Shaping an antibody against a carrier domain

How can a binder meet acidic side chains, hydroxyl groups and exposed hydrocarbon on one small surface? That is the problem posed by this site on a carrier domain-containing protein from unclassified Candidatus Omnitrophota. All structures and binding outcomes here are predictions, with no measurements behind them.

Target: MDKRERILKVIYEGIDDYNLDLPETEHIHKALDTVLFDTIDGILDSVGFLTLSTAIEKRIAAEFCQAFALFTPDIFSREDKPLRTVGSLVGYLEGKL

Starting antibody Fv: VH: DVQLVESGGGLVQPGGSRKLSCAASGFTFRKYGMHWVRQAPEKGLEWVAYISNSGSYKYYADTVKGRFTISRDNPKNTLFLQMTSLRSEDTAMYYCARSDIIILAIMYEEPVWGAGTTVTVSS VL: DIQLTQSPASLAVSLGQRVTISCRASESLYSHGFNFLQWYQQKPGQPPKLLIYAASNLASGVPARFSGSGSGTDFSLNIHPVEEDDIAMYFCQQSLKFPYTFGGGTKLEIK

Modelled complex:
Amino acid sequence: MDKRERILKVIYEGIDDYNLDLPETEHIHKALDTVLFDTIDGILDSVGFLTLSTAIEKRIAAEFCQAFALFTPDIFSREDKPLRTVGSLVGYLEGKL
Amino acid sequence: DVQLVESGGGLVQPGGSRKLSCAASGFTFRKYGMHWVRQAPEKGLEWVAYISNSGSYKYYADTVKGRFTISRDNPKNTLFLQMTSLRSEDTAMYYCARSDIIILAIMYEEPVWGAGTTVTVSS
Amino acid sequence: DIQLTQSPASLAVSLGQRVTISCRASESLYSHGFNFLQWYQQKPGQPPKLLIYAASNLASGVPARFSGSGSGTDFSLNIHPVEEDDIAMYFCQQSLKFPYTFGGGTKLEIK
Repeated sequence: MDKRERILKVIYEGIDDYNLDLPETEHIHKALDTVLFDTIDGILDSVGFLTLSTAIEKRIAAEFCQAFALFTPDIFSREDKPLRTVGSLVGYLEGKL
Repeated sequence: DVQLVESGGGLVQPGGSRKLSCAASGFTFRKYGMHWVRQAPEKGLEWVAYISNSGSYKYYADTVKGRFTISRDNPKNTLFLQMTSLRSEDTAMYYCARSDIIILAIMYEEPVWGAGTTVTVSS
Repeated sequence: DIQLTQSPASLAVSLGQRVTISCRASESLYSHGFNFLQWYQQKPGQPPKLLIYAASNLASGVPARFSGSGSGTDFSLNIHPVEEDDIAMYFCQQSLKFPYTFGGGTKLEIK
């Protein structure tokens, strides 16, 4: 399984963890264009942001055998918004993992 | 003006019930998670409950779990706390508070608290 | 549950003095590049007012004589110089995990 496929797998596992206790109508949809971390277009409040990011980080640590902090202090000031969607997150993590 | 206004407090007997309301204005209520926080007379602050922006997630302090229910009506910009099986230790000022995004410091908005409504549980 | 232990429980200082209030967490509050620790001021009959968020960031409209420091489990609120308007209760609060918890509070008086 190549690196991109492994990264996409862990992101979707994190989304599945987040969705576990939600009714289906409230699930985060698993697709490359799905918005994850955006306060304008996203569906998450602050607790949702923390919950989803923690689930994804836990899956990253398990798959790649290393701790990884998904956010840094300056990440959301970047105009390219690397964590906004599943697709942009995959690209970002490919460069970091 | 961003504002939260609590109502529905008052005197209630032990074992009784009370429903608190929190009216929100001046912001897009449906975008934010909401909290109830209480403070007993001459005491510190105790977080009581949280509800997500959509209403799908709810969490409760152990001290109120099974007795209190948090809910919201997003079209009416209103947060609720249904309290049942009230005890003397539930006597407190109850504040509603808007959840703020701390992880995203660049998009941080100041937390908003209401002025509070008092519930007194007494025989 | 994450316990927050504040010290001292109360203090009285002269105007212009420095105050340091301590908050110790029972487990680390550092996650996602941030410390999930806030400081609040509360005057009688009023809701809490945010002073410091994420351990060290000054909230909008809060005077620069307030500052926060620390990381992980040990945090401090510093007030220098103390002014009469600073007579209040001060609370630390963690927002890392439910149940969210507050420190026991510190009462500041001017002697």

Numbering runs sequentially along each chain. Binder residues are marked VH or VL; all others belong to the target.

Does VH p.Gly33Ser + VH p.Ser99Glu improve binding? The glycine backbone hydrogen-bonds to Asp45, and the serine grazes Ser46 and Val47. No, predicted binding is far worse. No reliable pose emerges; crowding near Asp45 is one possibility, but this round cannot separate the changes.

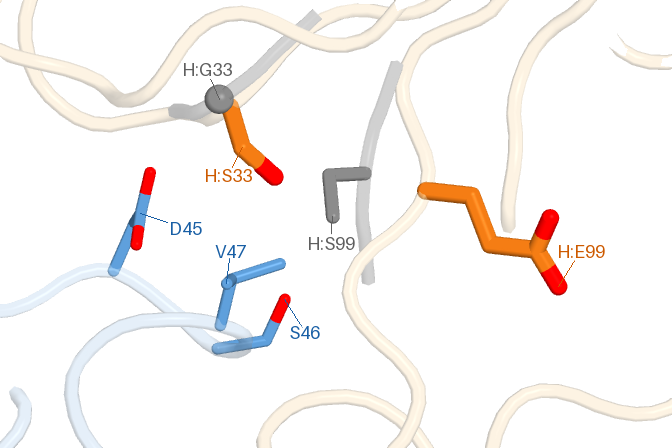
VH p.Gly33Ser + VH p.Ser99Glu overlaid on the earlier pose, with old side chains gray, new ones orange, and target Asp45, Ser46 and Val47 blue. These views use one predicted model apiece and draw its polar contacts as dashes; the text follows the consensus of the predictions, so the two can differ.

After VH p.Ser99His + VH p.Ile106Gln + VL p.Gly33Tyr, how well does the antibody bind? The serine brushes Ser46 and Val47, while the others make no lasting contact. Probably far less well than before. Its placement becomes uncertain, leaving no contacts to explain why.

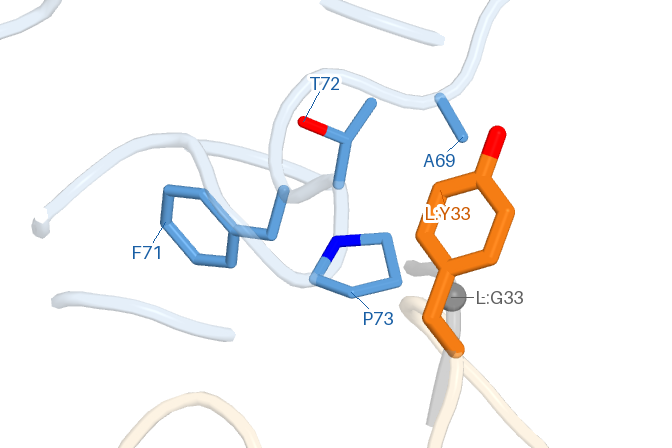
VL p.Gly33Tyr with target Ala69, Phe71, Thr72 and Pro73.

Good or bad for binding: VL p.His32Phe + VL p.Phe36Leu? Both original residues rest on Leu50, and the histidine also meets Phe71 and hydrogen-bonds to Ser53, Thr54 and Glu57. Bad, by prediction, and the pose is unsettled. Phenylalanine cannot supply those side-chain hydrogen bonds, which may contribute.

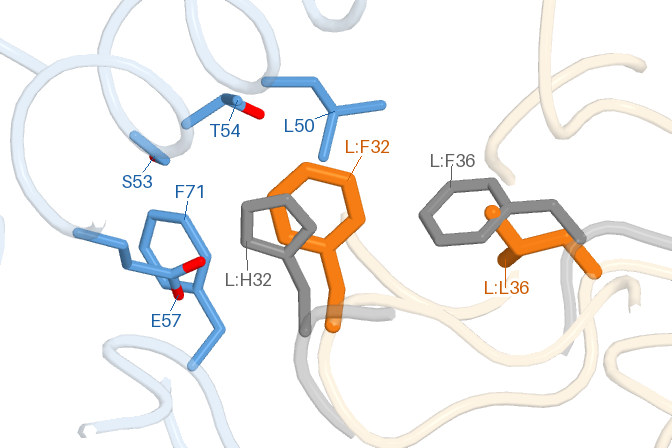
VL p.His32Phe + VL p.Phe36Leu with target Leu50, Ser53, Thr54, Glu57 and Phe71.

If the VH p.Tyr57Arg + VH p.Ile106Met variant were made, would it lose grip? The tyrosine lies against Tyr18 and Leu22 and bonds to the Tyr18 backbone; the isoleucine has no regular partner. No, its modelled grip tightens, and both changes are kept. Arginine preserves the tyrosine's contacts, while flexible methionine reaches Phe49, plausibly burying more nonpolar surface. Elsewhere, VH Lys31 gains a hydrogen bond to Gly42, and VH Ser56 loses one to Glu26.

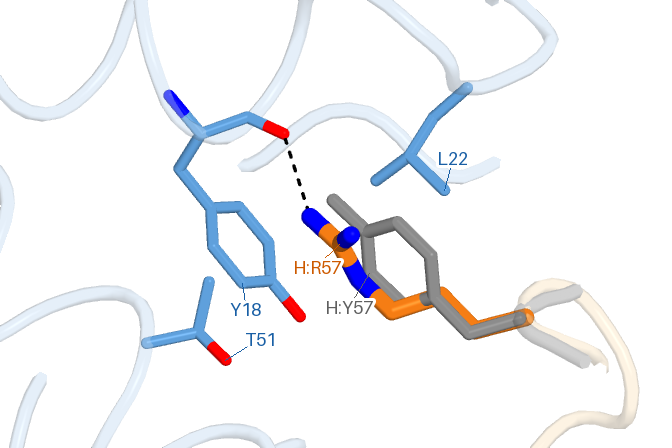
VH p.Tyr57Arg with target Tyr18, Leu22 and Thr51.

Would VH p.Ser54Gly + VH p.Ala105Leu make the binder better? The serine hydrogen-bonds to Glu26, and the alanine just reaches Phe76. Probably, yes, and this becomes the best design so far. Leucine nestles against Phe49, Phe71 and Phe76, an aromatic patch likely to suit its larger hydrocarbon. VH Ser56 takes over bonding to Glu26, and VH Lys31 gains a bond to the Thr39 backbone.

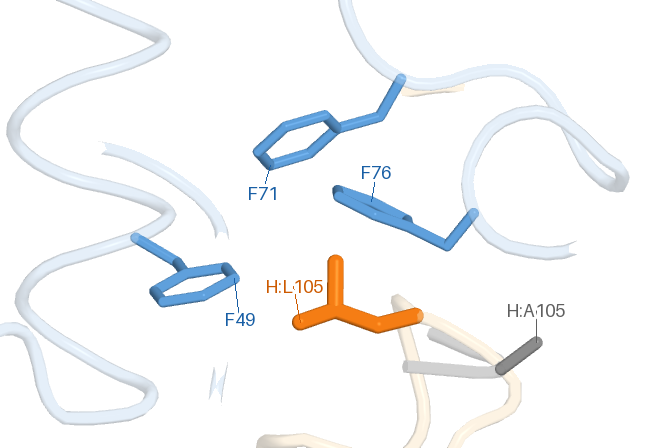
VH p.Ala105Leu with target Phe49, Phe71 and Phe76.

True or false: VH p.Lys31Phe + VH p.Gly55His would boost affinity? The lysine hydrogen-bonds to the Thr39 and Ile40 backbone, and the glycine skims Glu26. False; predicted affinity falls sharply. Phenylalanine leans on Ile40 without those bonds, histidine finds no steady partner, and a salt bridge from VH Arg57 to Asp21 disappears. The lost polar contacts are a likely cause.

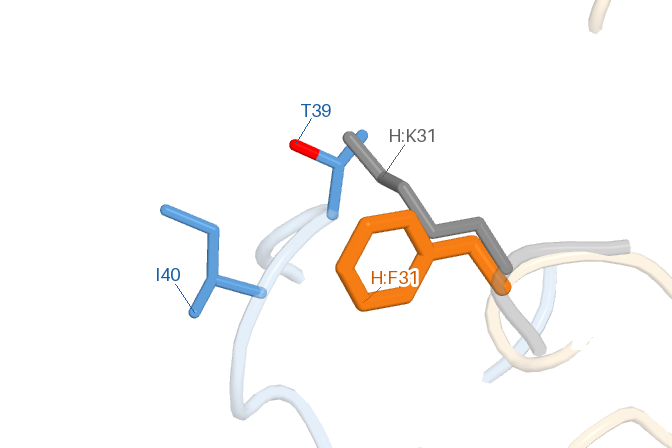
VH p.Lys31Phe with target Thr39 and Ile40, the old binder overlaid on the new pose.

Does VH p.Gly54Ser + VH p.Ser56Asn + VH p.Arg57Asn improve binding? The glycine grazes Glu26, the serine bonds to Glu26 and touches Pro23, and the arginine engages Tyr18, Asp21 and Leu22. No, computed binding is much worse. The asparagines only brush Glu26 and Tyr18, and the pose shifts. New contacts with Phe71 and Pro73 apparently cannot make up for releasing this acidic edge.

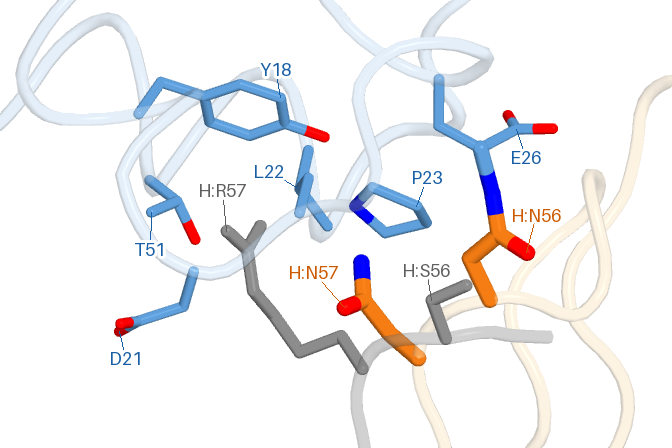
VH p.Ser56Asn + VH p.Arg57Asn with target Tyr18, Asp21, Leu22, Pro23 and Glu26.

After VH p.Ile101Gln + VH p.Leu104Lys, how well does the antibody bind? The isoleucine sits against Ser46 and Leu50; the leucine now has no consistent contact. Probably less well than before. In a shifted pose, glutamine bonds to the Ser46 backbone and lysine lies along Thr39 and Phe49. Uncovering Leu50 or partly burying a charge may outweigh these gains.

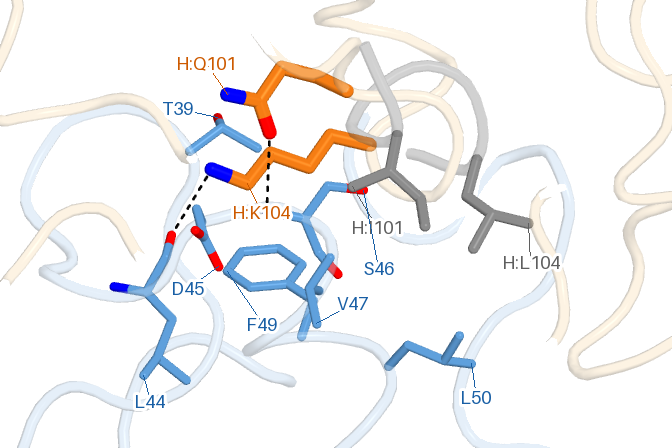
VH p.Ile101Gln + VH p.Leu104Lys with target Thr39, Ser46, Phe49 and Leu50.

Good or bad for binding: VH p.Tyr50Lys + VH p.Asn53Lys + VH p.Gly54Tyr? The tyrosine bonds to Asp45 and covers Val47, the asparagine bonds to Ile43 and Asp45, and the glycine skims Glu26. Very bad, the prediction says, with no dependable pose. Asp45 may need well-placed hydrogen bonds more than nearby positive charge.

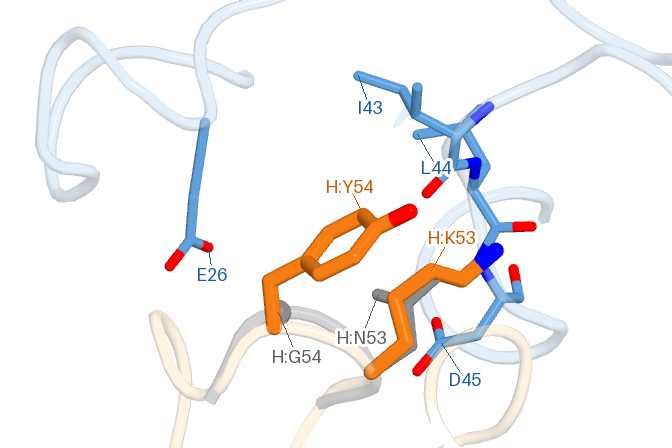
VH p.Asn53Lys + VH p.Gly54Tyr overlaid on the earlier pose, with target Glu26, Ile43, Leu44 and Asp45.

Would a variant with VH p.Tyr32Arg + VH p.Gly54Ala + VH p.Gly55Arg lose grip? The tyrosine lightly touches Asp45, as both glycines do Glu26. Yes, its grip is expected to loosen. Alanine settles against Glu26, but the arginines only graze the acids, and VH Lys31 loses its Thr39 bond. Charge added without salt bridges probably earns little.

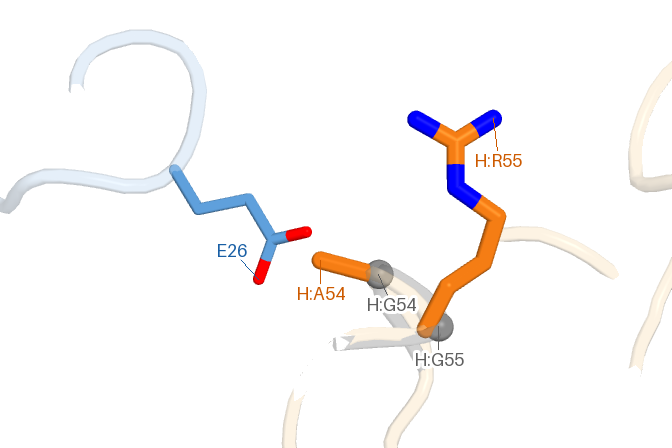
VH p.Gly54Ala + VH p.Gly55Arg with target Glu26.

Would VH p.Ser56Asp + VH p.Arg57Tyr + VH p.Ile102Gly make the binder better? The serine holds Pro23 and Glu26, the arginine holds Tyr18, Asp21 and Leu22, and the isoleucine meets Ser46 through packing and a backbone hydrogen bond. Probably not; it looks far worse, and cannot be placed reliably. Tyrosine served in the starting design, so suspicion falls more on aspartate repelling Glu26 or glycine slackening the loop.

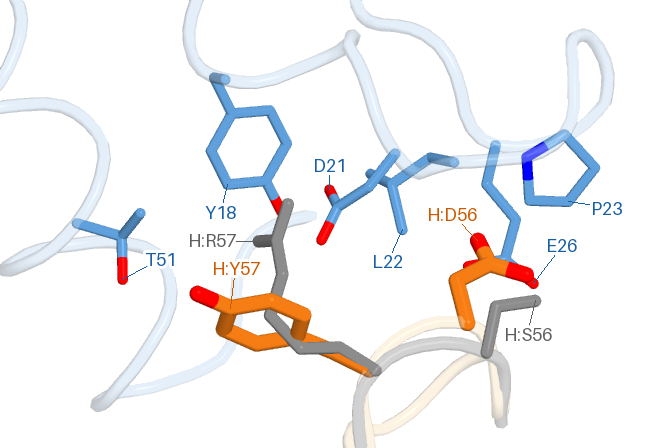
VH p.Ser56Asp + VH p.Arg57Tyr overlaid on the earlier pose, with target Tyr18, Asp21, Leu22, Pro23 and Glu26.

True or false: VH p.Arg57Ile + VL p.His32Gly would raise affinity? The arginine bonds to Tyr18 and Asp21 beside Leu22; the histidine bonds to Glu57 and rests on Leu50 and Phe71. False; computed affinity drops steeply. No convincing pose remains, perhaps because two separate polar anchors go at once.

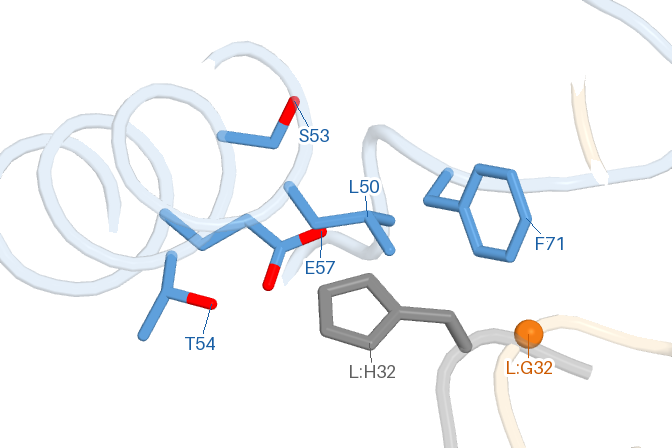
VL p.His32Gly with target Leu50, Ser53, Thr54, Glu57 and Phe71.

Does VH p.Leu104Tyr + VL p.Tyr100Leu improve binding? The leucine lacks a steady partner, and the tyrosine just brushes Val47. No, predicted binding worsens. Neither replacement keeps in touch with the target, and the contacts do not explain the decline.

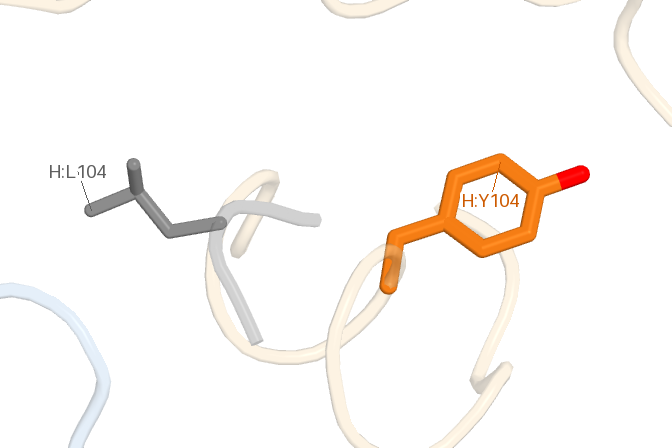
VH p.Leu104Tyr, the old binder overlaid on the new pose, with no target residue close enough to draw.

After VH p.Arg57Val + VH p.Ser99Thr + VH p.Leu105Ile, how well does the antibody bind? The arginine engages Tyr18, Asp21 and Leu22, the serine grazes Ser46, and the leucine spans Phe49, Phe71 and Phe76. Probably less well than before. Valine only skims Leu22, threonine has no stable contact, and isoleucine keeps just Phe76. These branched replacements may lack the reach, although other loop residues pick up Phe37 and Phe71.

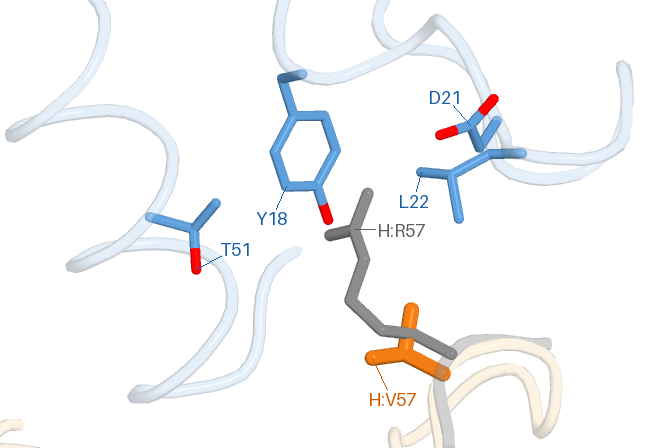
VH p.Arg57Val with target Tyr18, Asp21, Leu22 and Thr51.

Good or bad for binding: VH p.Ser99Glu + VH p.Ile103Ala + VH p.Met107Asn? The serine brushes Ser46, the isoleucine now has no lasting contact, and the methionine lies on Thr39. Good, by prediction, and all three are kept. Asparagine hydrogen-bonds to Thr39, plausibly a better match for that polar residue, though no change is tested alone. Alanine grazes Thr39 and Ser46, and glutamate has no steady partner. Its acceptance here suggests that VH p.Gly33Ser is the trouble in the first round, although the surrounding sequence differs.

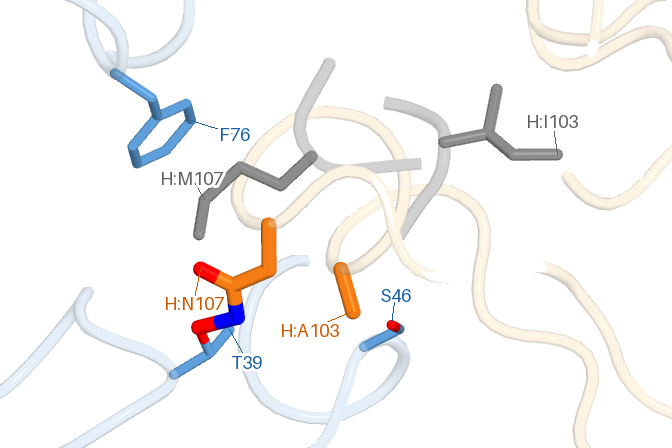
VH p.Ile103Ala + VH p.Met107Asn with target Thr39, Ser46 and Phe76.

This design is the best overall and is predicted to bind far better than the start. It combines the fourth, fifth and fifteenth rounds, all in VH: p.Ser54Gly + p.Tyr57Arg + p.Ser99Glu + p.Ile103Ala + p.Ala105Leu + p.Ile106Met + p.Met107Asn.

Final design: VH: DVQLVESGGGLVQPGGSRKLSCAASGFTFRKYGMHWVRQAPEKGLEWVAYISNGGSRKYYADTVKGRFTISRDNPKNTLFLQMTSLRSEDTAMYYCAREDIIALLMNYEEPVWGAGTTVTVSS VL: DIQLTQSPASLAVSLGQRVTISCRASESLYSHGFNFLQWYQQKPGQPPKLLIYAASNLASGVPARFSGSGSGTDFSLNIHPVEEDDIAMYFCQQSLKFPYTFGGGTKLEIK

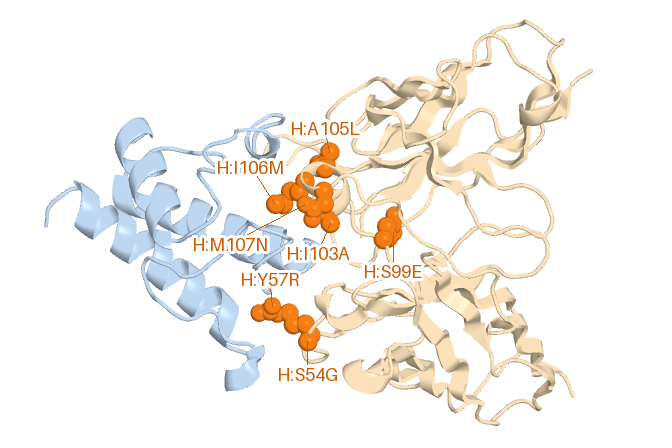
The final complex, with the target pale blue, the binder pale orange and side chains that differ from the start as orange spheres.

The predictions favor well-placed polar partners: VH Lys31 for the Thr39 and Ile40 backbone, VH Tyr50 and VH Asn53 for Asp45, VH Asp100 for Ser46, VH Asn107 for Thr39, and VL His32 for Ser53, Thr54 and Glu57. At the acidic edge, they favor small, neutral VH Ser56 beside Glu26 and long, positive VH Arg57 beside Asp21.

They also favor nonpolar cover, with VL Phe98 on Val47, VL Phe36 on Leu50 and VL Phe34 on Phe71. VH Leu105 and VH Met106 each arrive in an improving round, and the methionine is the one prominent on Phe49 and Phe76 in the final model. Since every round combines changes, the cautions are inferences: avoid trading polar anchors for hydrocarbon, adding positive charge merely because acids are near, or adding bulk at VH Gly33 and VH Gly55.